The starting design is an antibody variable fragment set against a RelE/ParE family toxin, part of a type II toxin-antitoxin system from Flavobacteriales. Every structure and outcome here is computed, so the comparisons reflect predicted interfaces, not measured affinities.

Target: MTYNLVILPQAQDEIHKAFEYYQHLSASALTNFDKQLEQVYHNLETNPFYQIRYKHLRAIPFKSFPFLVFFDVDQENYIIYIYSLFHTSQDPSKYPIR

Starting design: VH: QVQLEQSGAEVKKPGSSVKVSCKASGPIFRSDYLSWVRQAPGQGLEWMGRIIPTFGTTNYAQKFQGRVTFTADKSTATSYMELRSLKSEDTAVYYCARFVFGDDFYGMDVWGLGTTVTVSS VL: DIVMTQSPLSLPVIPGEPASISCRSSQSLLDSDGKNYLDWYLQKPGQSPQLLIYLASNRASGVPDRFSGSGSGTDFTLTISRVEAEDVGVYYCLQNVYLSLSTFGGGTKLEIK

Numbering runs sequentially along each chain. Antibody residues are labelled HC (heavy chain) or LC (light chain), and unlabelled residues belong to the target.

The antibody sits on a mostly helical surface. Its CDR-H2 loop covers Ile15, His16 and Phe19, CDR-H1 reaches Asp34, Tyr41 and Glu45, and CDR-H3 lies along Thr31 to Lys35. The light chain holds the stretch from Gln23 to Leu30, where one helix turns into the next. Each variant is compared with its parent, the best design up to that point.

## Variant 1: LC 100

LC Ser100→Ala comes out behind in the prediction. The serine, in CDR-L3, packs against Gln23 and His24 and hydrogen bonds to the Gln23 backbone. Alanine keeps the packing and bonds to Gln23 through its own backbone, but it has no hydroxyl, which is probably the cost. The starting design remains the parent.

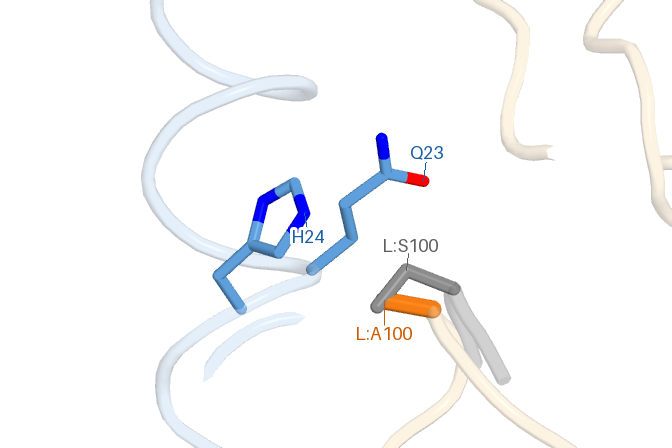
LC Ser100→Ala beside Gln23 and His24, with the old side chain in gray, the new one in orange and target residues in blue. These views use one predicted model apiece and draw its polar contacts as dashes; the discussion ignores those that don't recur across predictions.

## Variant 2: HC 31 and 52

With HC Ser31→Asp and HC Ile52→Tyr, computed binding goes down sharply. Both original residues touch Phe19, and the serine also hydrogen bonds to Asp34. The variant has no reliable placement on the target, so its contacts are unknown. Aspartate could repel Asp34, and tyrosine could crowd Phe19. Neither is kept.

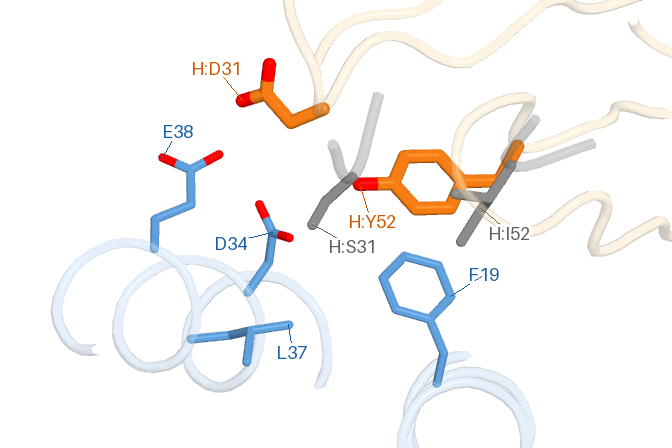
HC Ser31→Asp and HC Ile52→Tyr with Phe19, Asp34, Leu37 and Glu38.

## Variant 3: HC 57

HC Thr57→Tyr is expected to reduce affinity greatly. Threonine fits against His16 and Glu20 and hydrogen bonds to the histidine. With tyrosine, the prediction settles on no convincing complex. A large ring likely cannot fit so close to the helix, and the threonine stays.

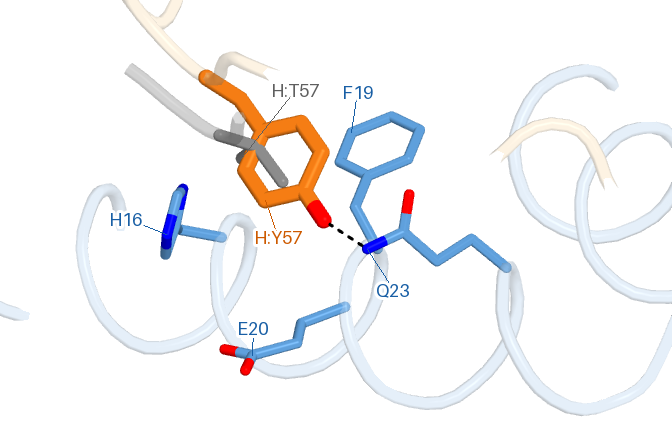
HC Thr57→Tyr near His16, Phe19, Glu20 and Gln23.

## Variant 4: HC 31 and 103

Combining HC Ser31→Tyr with HC Asp103→Ser lowers computed binding. The tyrosine packs against Ile15, Phe19, Leu37 and Tyr41 and hydrogen bonds to Tyr41, but the bond to Asp34 is gone. The new serine only grazes Thr31 and Lys35, where aspartate had a salt bridge to the lysine.

Elsewhere, HC Arg30 loses its salt bridge to Glu45, HC Phe55 leaves Ile7, and LC Ser100 loses its bond to the Gln23 backbone. The added packing apparently cannot pay for all this, and the parent stands.

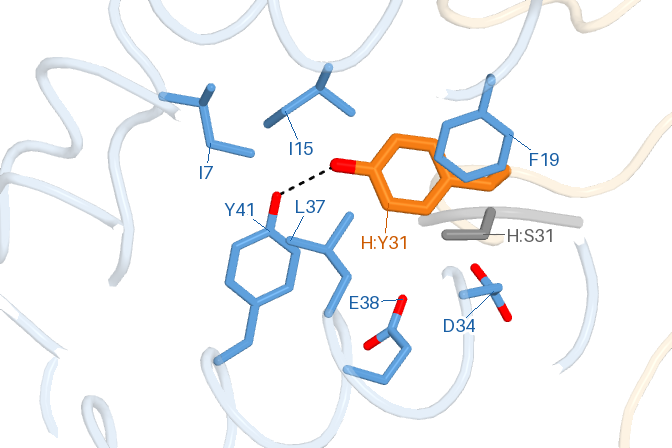
HC Ser31→Tyr among Ile15, Phe19, Asp34, Leu37 and Tyr41.

## Variant 5: LC 98 and 100

LC Tyr98→Phe plus LC Ser100→Leu lands far behind in the prediction. In the parent, the tyrosine rests on Leu25 and Ser26, and the serine bonds to the Gln23 backbone. The variant's position is too uncertain to read contacts from. Leucine removes the same hydroxyl that alanine did and adds bulk, making it a reasonable suspect, though phenylalanine may contribute. Both are dropped.

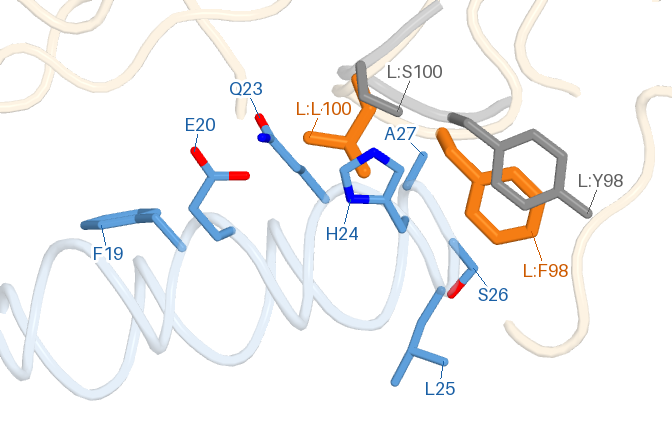
LC Tyr98→Phe and LC Ser100→Leu, laid onto the parent's pose near Gln23, His24, Leu25 and Ser26.

## Variant 6: LC 96

Computed binding falls steeply with LC Asn96→Arg, and no dependable complex emerges. The asparagine only brushes Ala27, so its target contacts do not explain the result. A long, charged side chain may disturb CDR-L3 or its neighboring loops. The parent is unchanged.

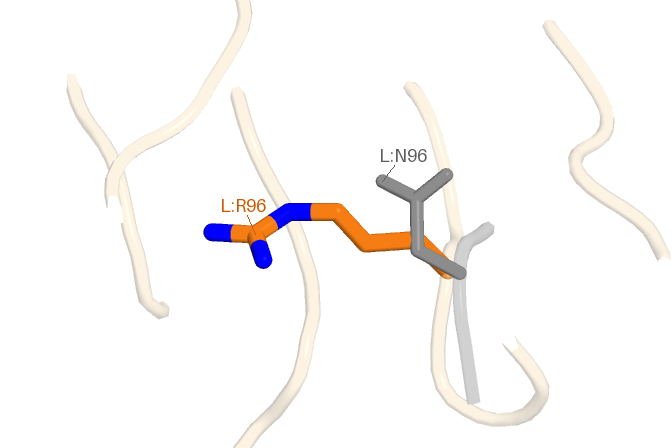
A close-up of LC Asn96→Arg, with no target residue near enough to be drawn.

## Variant 7: HC 52 and LC 99

Together, HC Ile52→Leu and LC Leu99→Ile are expected to enhance affinity. HC Leu52 packs on Phe19, as isoleucine did. LC Ile99 keeps the old contact with Leu30, adds packing on Gln23 and Ala27, and forms a backbone-to-backbone hydrogen bond with Gln23. HC Phe55 also gains a backbone bond to His16, while HC Ser31 slips off Phe19.

Leucine and isoleucine differ only in where they branch, so this looks like a refinement of shape. The contacts change more in the light chain, but neither mutation is tested alone. Both pass into the new parent.

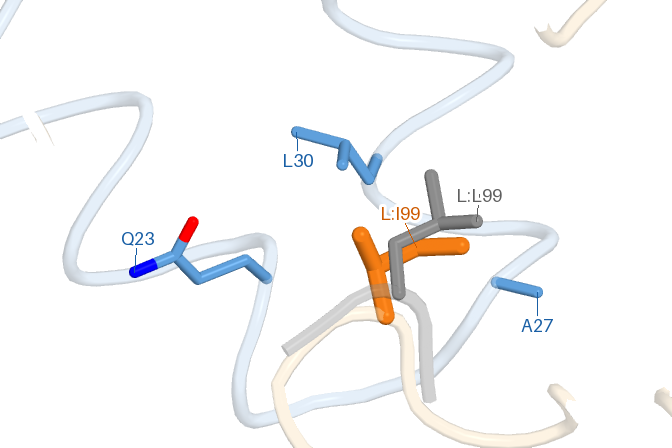
LC Leu99→Ile with Gln23, Ala27 and Leu30.

## Variant 8: HC 33 and 101

HC Tyr33→Asp with HC Phe101→Leu is predicted to reduce affinity severely. The parent's tyrosine hydrogen bonds to Gln23 and packs on Leu30, while its phenylalanine covers Leu30, Thr31 and Asp34. The variant cannot be placed with confidence. Shrinking both rings may leave a gap over Leu30, with a new charge beside that hydrophobic residue. Neither mutation goes forward.

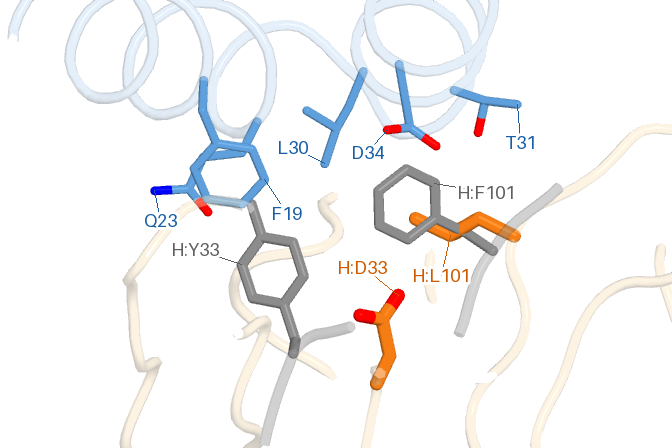
HC Tyr33→Asp and HC Phe101→Leu around Gln23, Leu30, Thr31 and Asp34.

## Variant 9: HC 55 and LC 33

For HC Phe55→Arg and LC Asp33→Asn, computed binding drops a long way. The phenylalanine nestles among Ile7, Gln12, Ile15, His16 and Phe19, and the aspartate rests against Ser28. No trustworthy arrangement is found for the variant. Putting a charge into a largely hydrophobic patch seems the likelier problem, although the asparagine cannot be cleared. The parent holds.

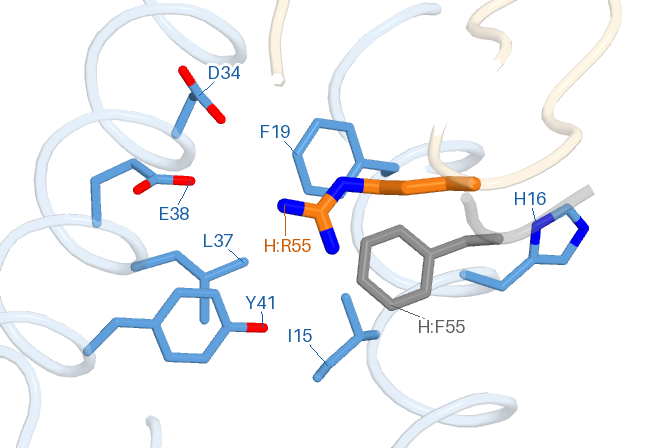
HC Phe55→Arg near Ile15, His16, Phe19 and Tyr41.

## Variant 10: HC 52 and 103

The pairing of HC Leu52→Trp and HC Asp103→Glu comes out well behind in the prediction, with no credible binding position. Leucine packs on Phe19, and aspartate forms the salt bridge to Lys35. Glutamate retains the charge, though with a longer reach. Tryptophan is the more drastic change and, like tyrosine earlier, may be too big for the space beside Phe19. Both are discarded.

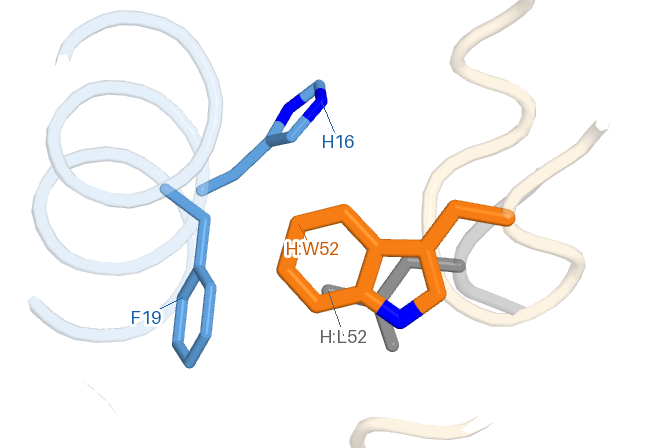
HC Leu52→Trp next to His16 and Phe19.

## Variant 11: HC 57 and LC 31

HC Thr57→Val and LC Asp31→Lys bring a large fall in computed binding, leaving the complex unresolved. Valine has threonine's shape but no hydroxyl to bond with His16. Lysine reverses the charge of an aspartate that hydrogen bonds to both the side chain and backbone of Ser28. Either loss could be responsible, and neither mutation is retained.

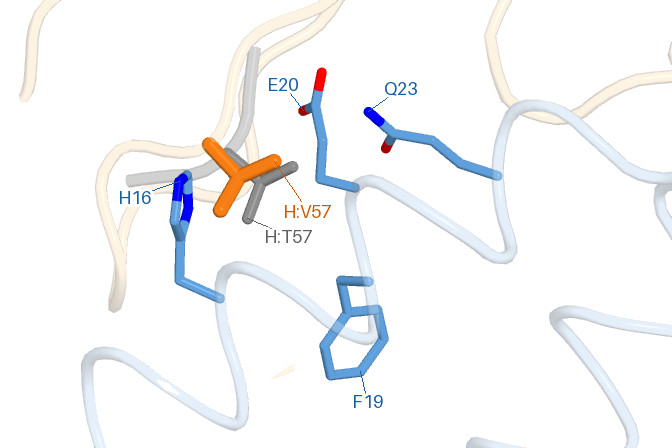
HC Thr57→Val, laid onto the parent's pose beside His16, Phe19, Glu20 and Gln23.

## Variant 12: HC 55

HC Phe55→Tyr comes out ahead in the prediction. The ring still packs on Ile15, His16 and Phe19, and the backbone bond to His16 survives. It gives up Ile7 and Gln12 but gains a hydrogen bond to Tyr41, while HC Arg30 picks up a salt bridge with Glu38. Tyrosine seems to suit a hydrophobic patch with a polar partner at its edge. This variant becomes the parent.

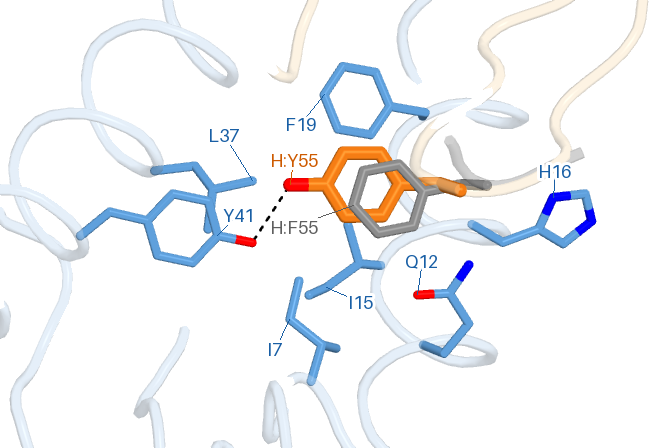
HC Phe55→Tyr with Ile15, His16, Phe19 and Tyr41.

## Variant 13: HC 101

HC Phe101→Ile leaves computed binding about level. Isoleucine keeps the packing on Leu30 and Asp34 but not Thr31, and LC Asp31 gains packing on Ser28. A ring appears optional here, which hints that HC Tyr33→Asp was the bigger problem in variant 8, though leucine need not behave like isoleucine. The parent keeps phenylalanine.

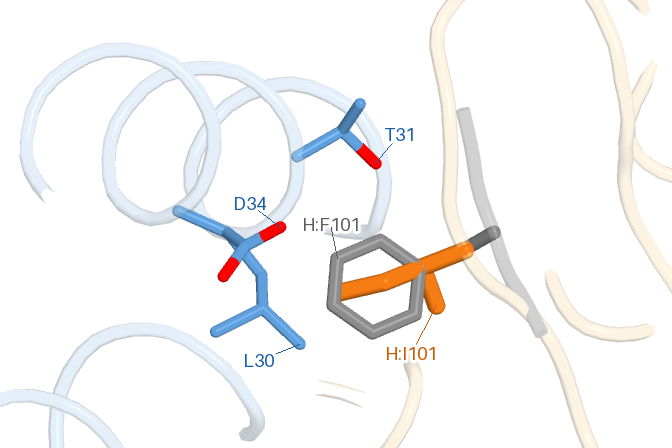
HC Phe101→Ile against Leu30, Thr31 and Asp34.

## Variant 14: HC 106 and LC 98

With HC Tyr106→Ile and LC Tyr98→Val, computed binding goes up. HC 106 makes only glancing contact with Ala27 before and after. LC Val98 packs on His24 and Leu25, whereas tyrosine lay on Leu25 and Ser26.

Contacts shift around Gln23 too: HC Thr58 gains a backbone hydrogen bond to it and HC Asn59 packs against it, while LC Ile99 and LC Ser100 lose their backbone-to-backbone bonds with it. HC Asp103 adds packing on Lys35, and HC Tyr33 comes off Leu30. The smaller side chains may let the loops settle differently, but the credit cannot be divided. Both join the parent.

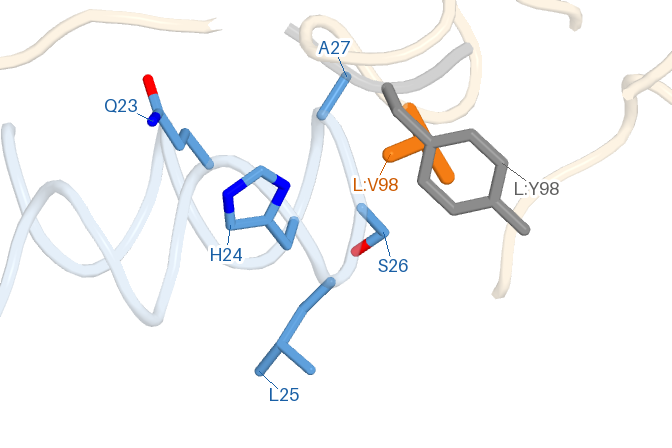
LC Tyr98→Val beside His24, Leu25 and Ser26.

## Variant 15: HC 55 and 106

HC Tyr55→Glu with HC Ile106→Val is expected to reduce affinity substantially, and the variant finds no clear seat on the target. Glutamate removes the ring that covers Ile15, His16 and Phe19 and bonds to Tyr41. Valine merely trims a residue that scarcely reaches Ala27. As with arginine, a charge in the hydrophobic patch is the more plausible cause. Neither is adopted.

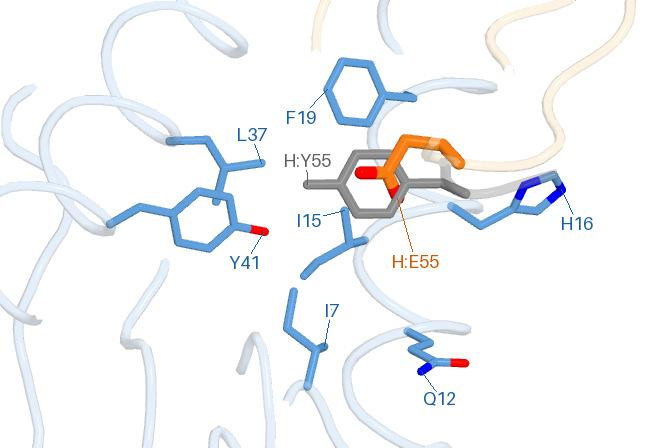
HC Tyr55→Glu near Ile15, His16, Phe19 and Tyr41.

## The resulting design

The best design is variant 14, which carries HC Ile52→Leu, HC Phe55→Tyr, HC Tyr106→Ile, LC Tyr98→Val and LC Leu99→Ile. It comes out far ahead of the start in the prediction, with a confidently modelled interface.

Final design: VH: QVQLEQSGAEVKKPGSSVKVSCKASGPIFRSDYLSWVRQAPGQGLEWMGRILPTYGTTNYAQKFQGRVTFTADKSTATSYMELRSLKSEDTAVYYCARFVFGDDFIGMDVWGLGTTVTVSS VL: DIVMTQSPLSLPVIPGEPASISCRSSQSLLDSDGKNYLDWYLQKPGQSPQLLIYLASNRASGVPDRFSGSGSGTDFTLTISRVEAEDVGVYYCLQNVVISLSTFGGGTKLEIK

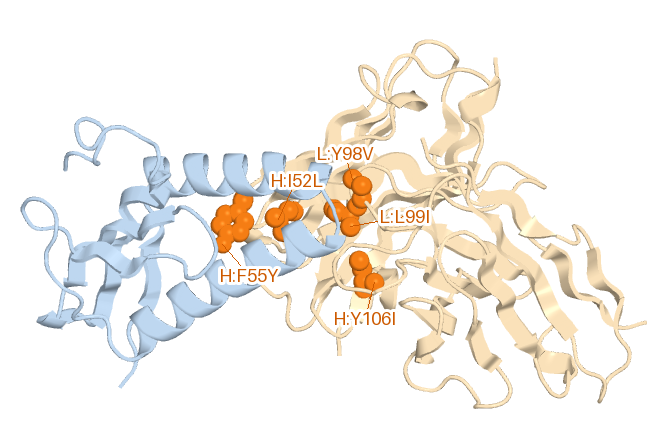
The whole final complex, with the target in pale blue, the antibody in pale orange and the side chains that differ from the start as orange spheres.

## What this target wants

The predictions favor an aromatic ring at HC 55 over Ile15, His16 and Phe19, preferably tyrosine, which also bonds to Tyr41. Modest aliphatic residues suit HC 52 against Phe19, LC 98 against His24 and Leu25, and LC 99 against Ala27 and Leu30. HC 101 accepts phenylalanine or isoleucine.

Around this packing, the favored designs keep small hydrogen-bonding residues: HC Ser31 for Asp34, HC Thr57 for His16, LC Asp31 for Ser28 and LC Ser100 for Gln23 and His24. HC Tyr33 and HC Asn59 also bond to Gln23, while HC Arg30 and HC Asp103 pair with Glu38 and Lys35.

Single mutations argue against tyrosine at HC 57, arginine at LC 96 and losing the hydroxyl at LC 100. Less certainly, because the evidence comes from pairs, the predictions disfavor a charge at HC 55, large rings at HC 52, and replacing the polar partners of Asp34, Ser28 or Lys35.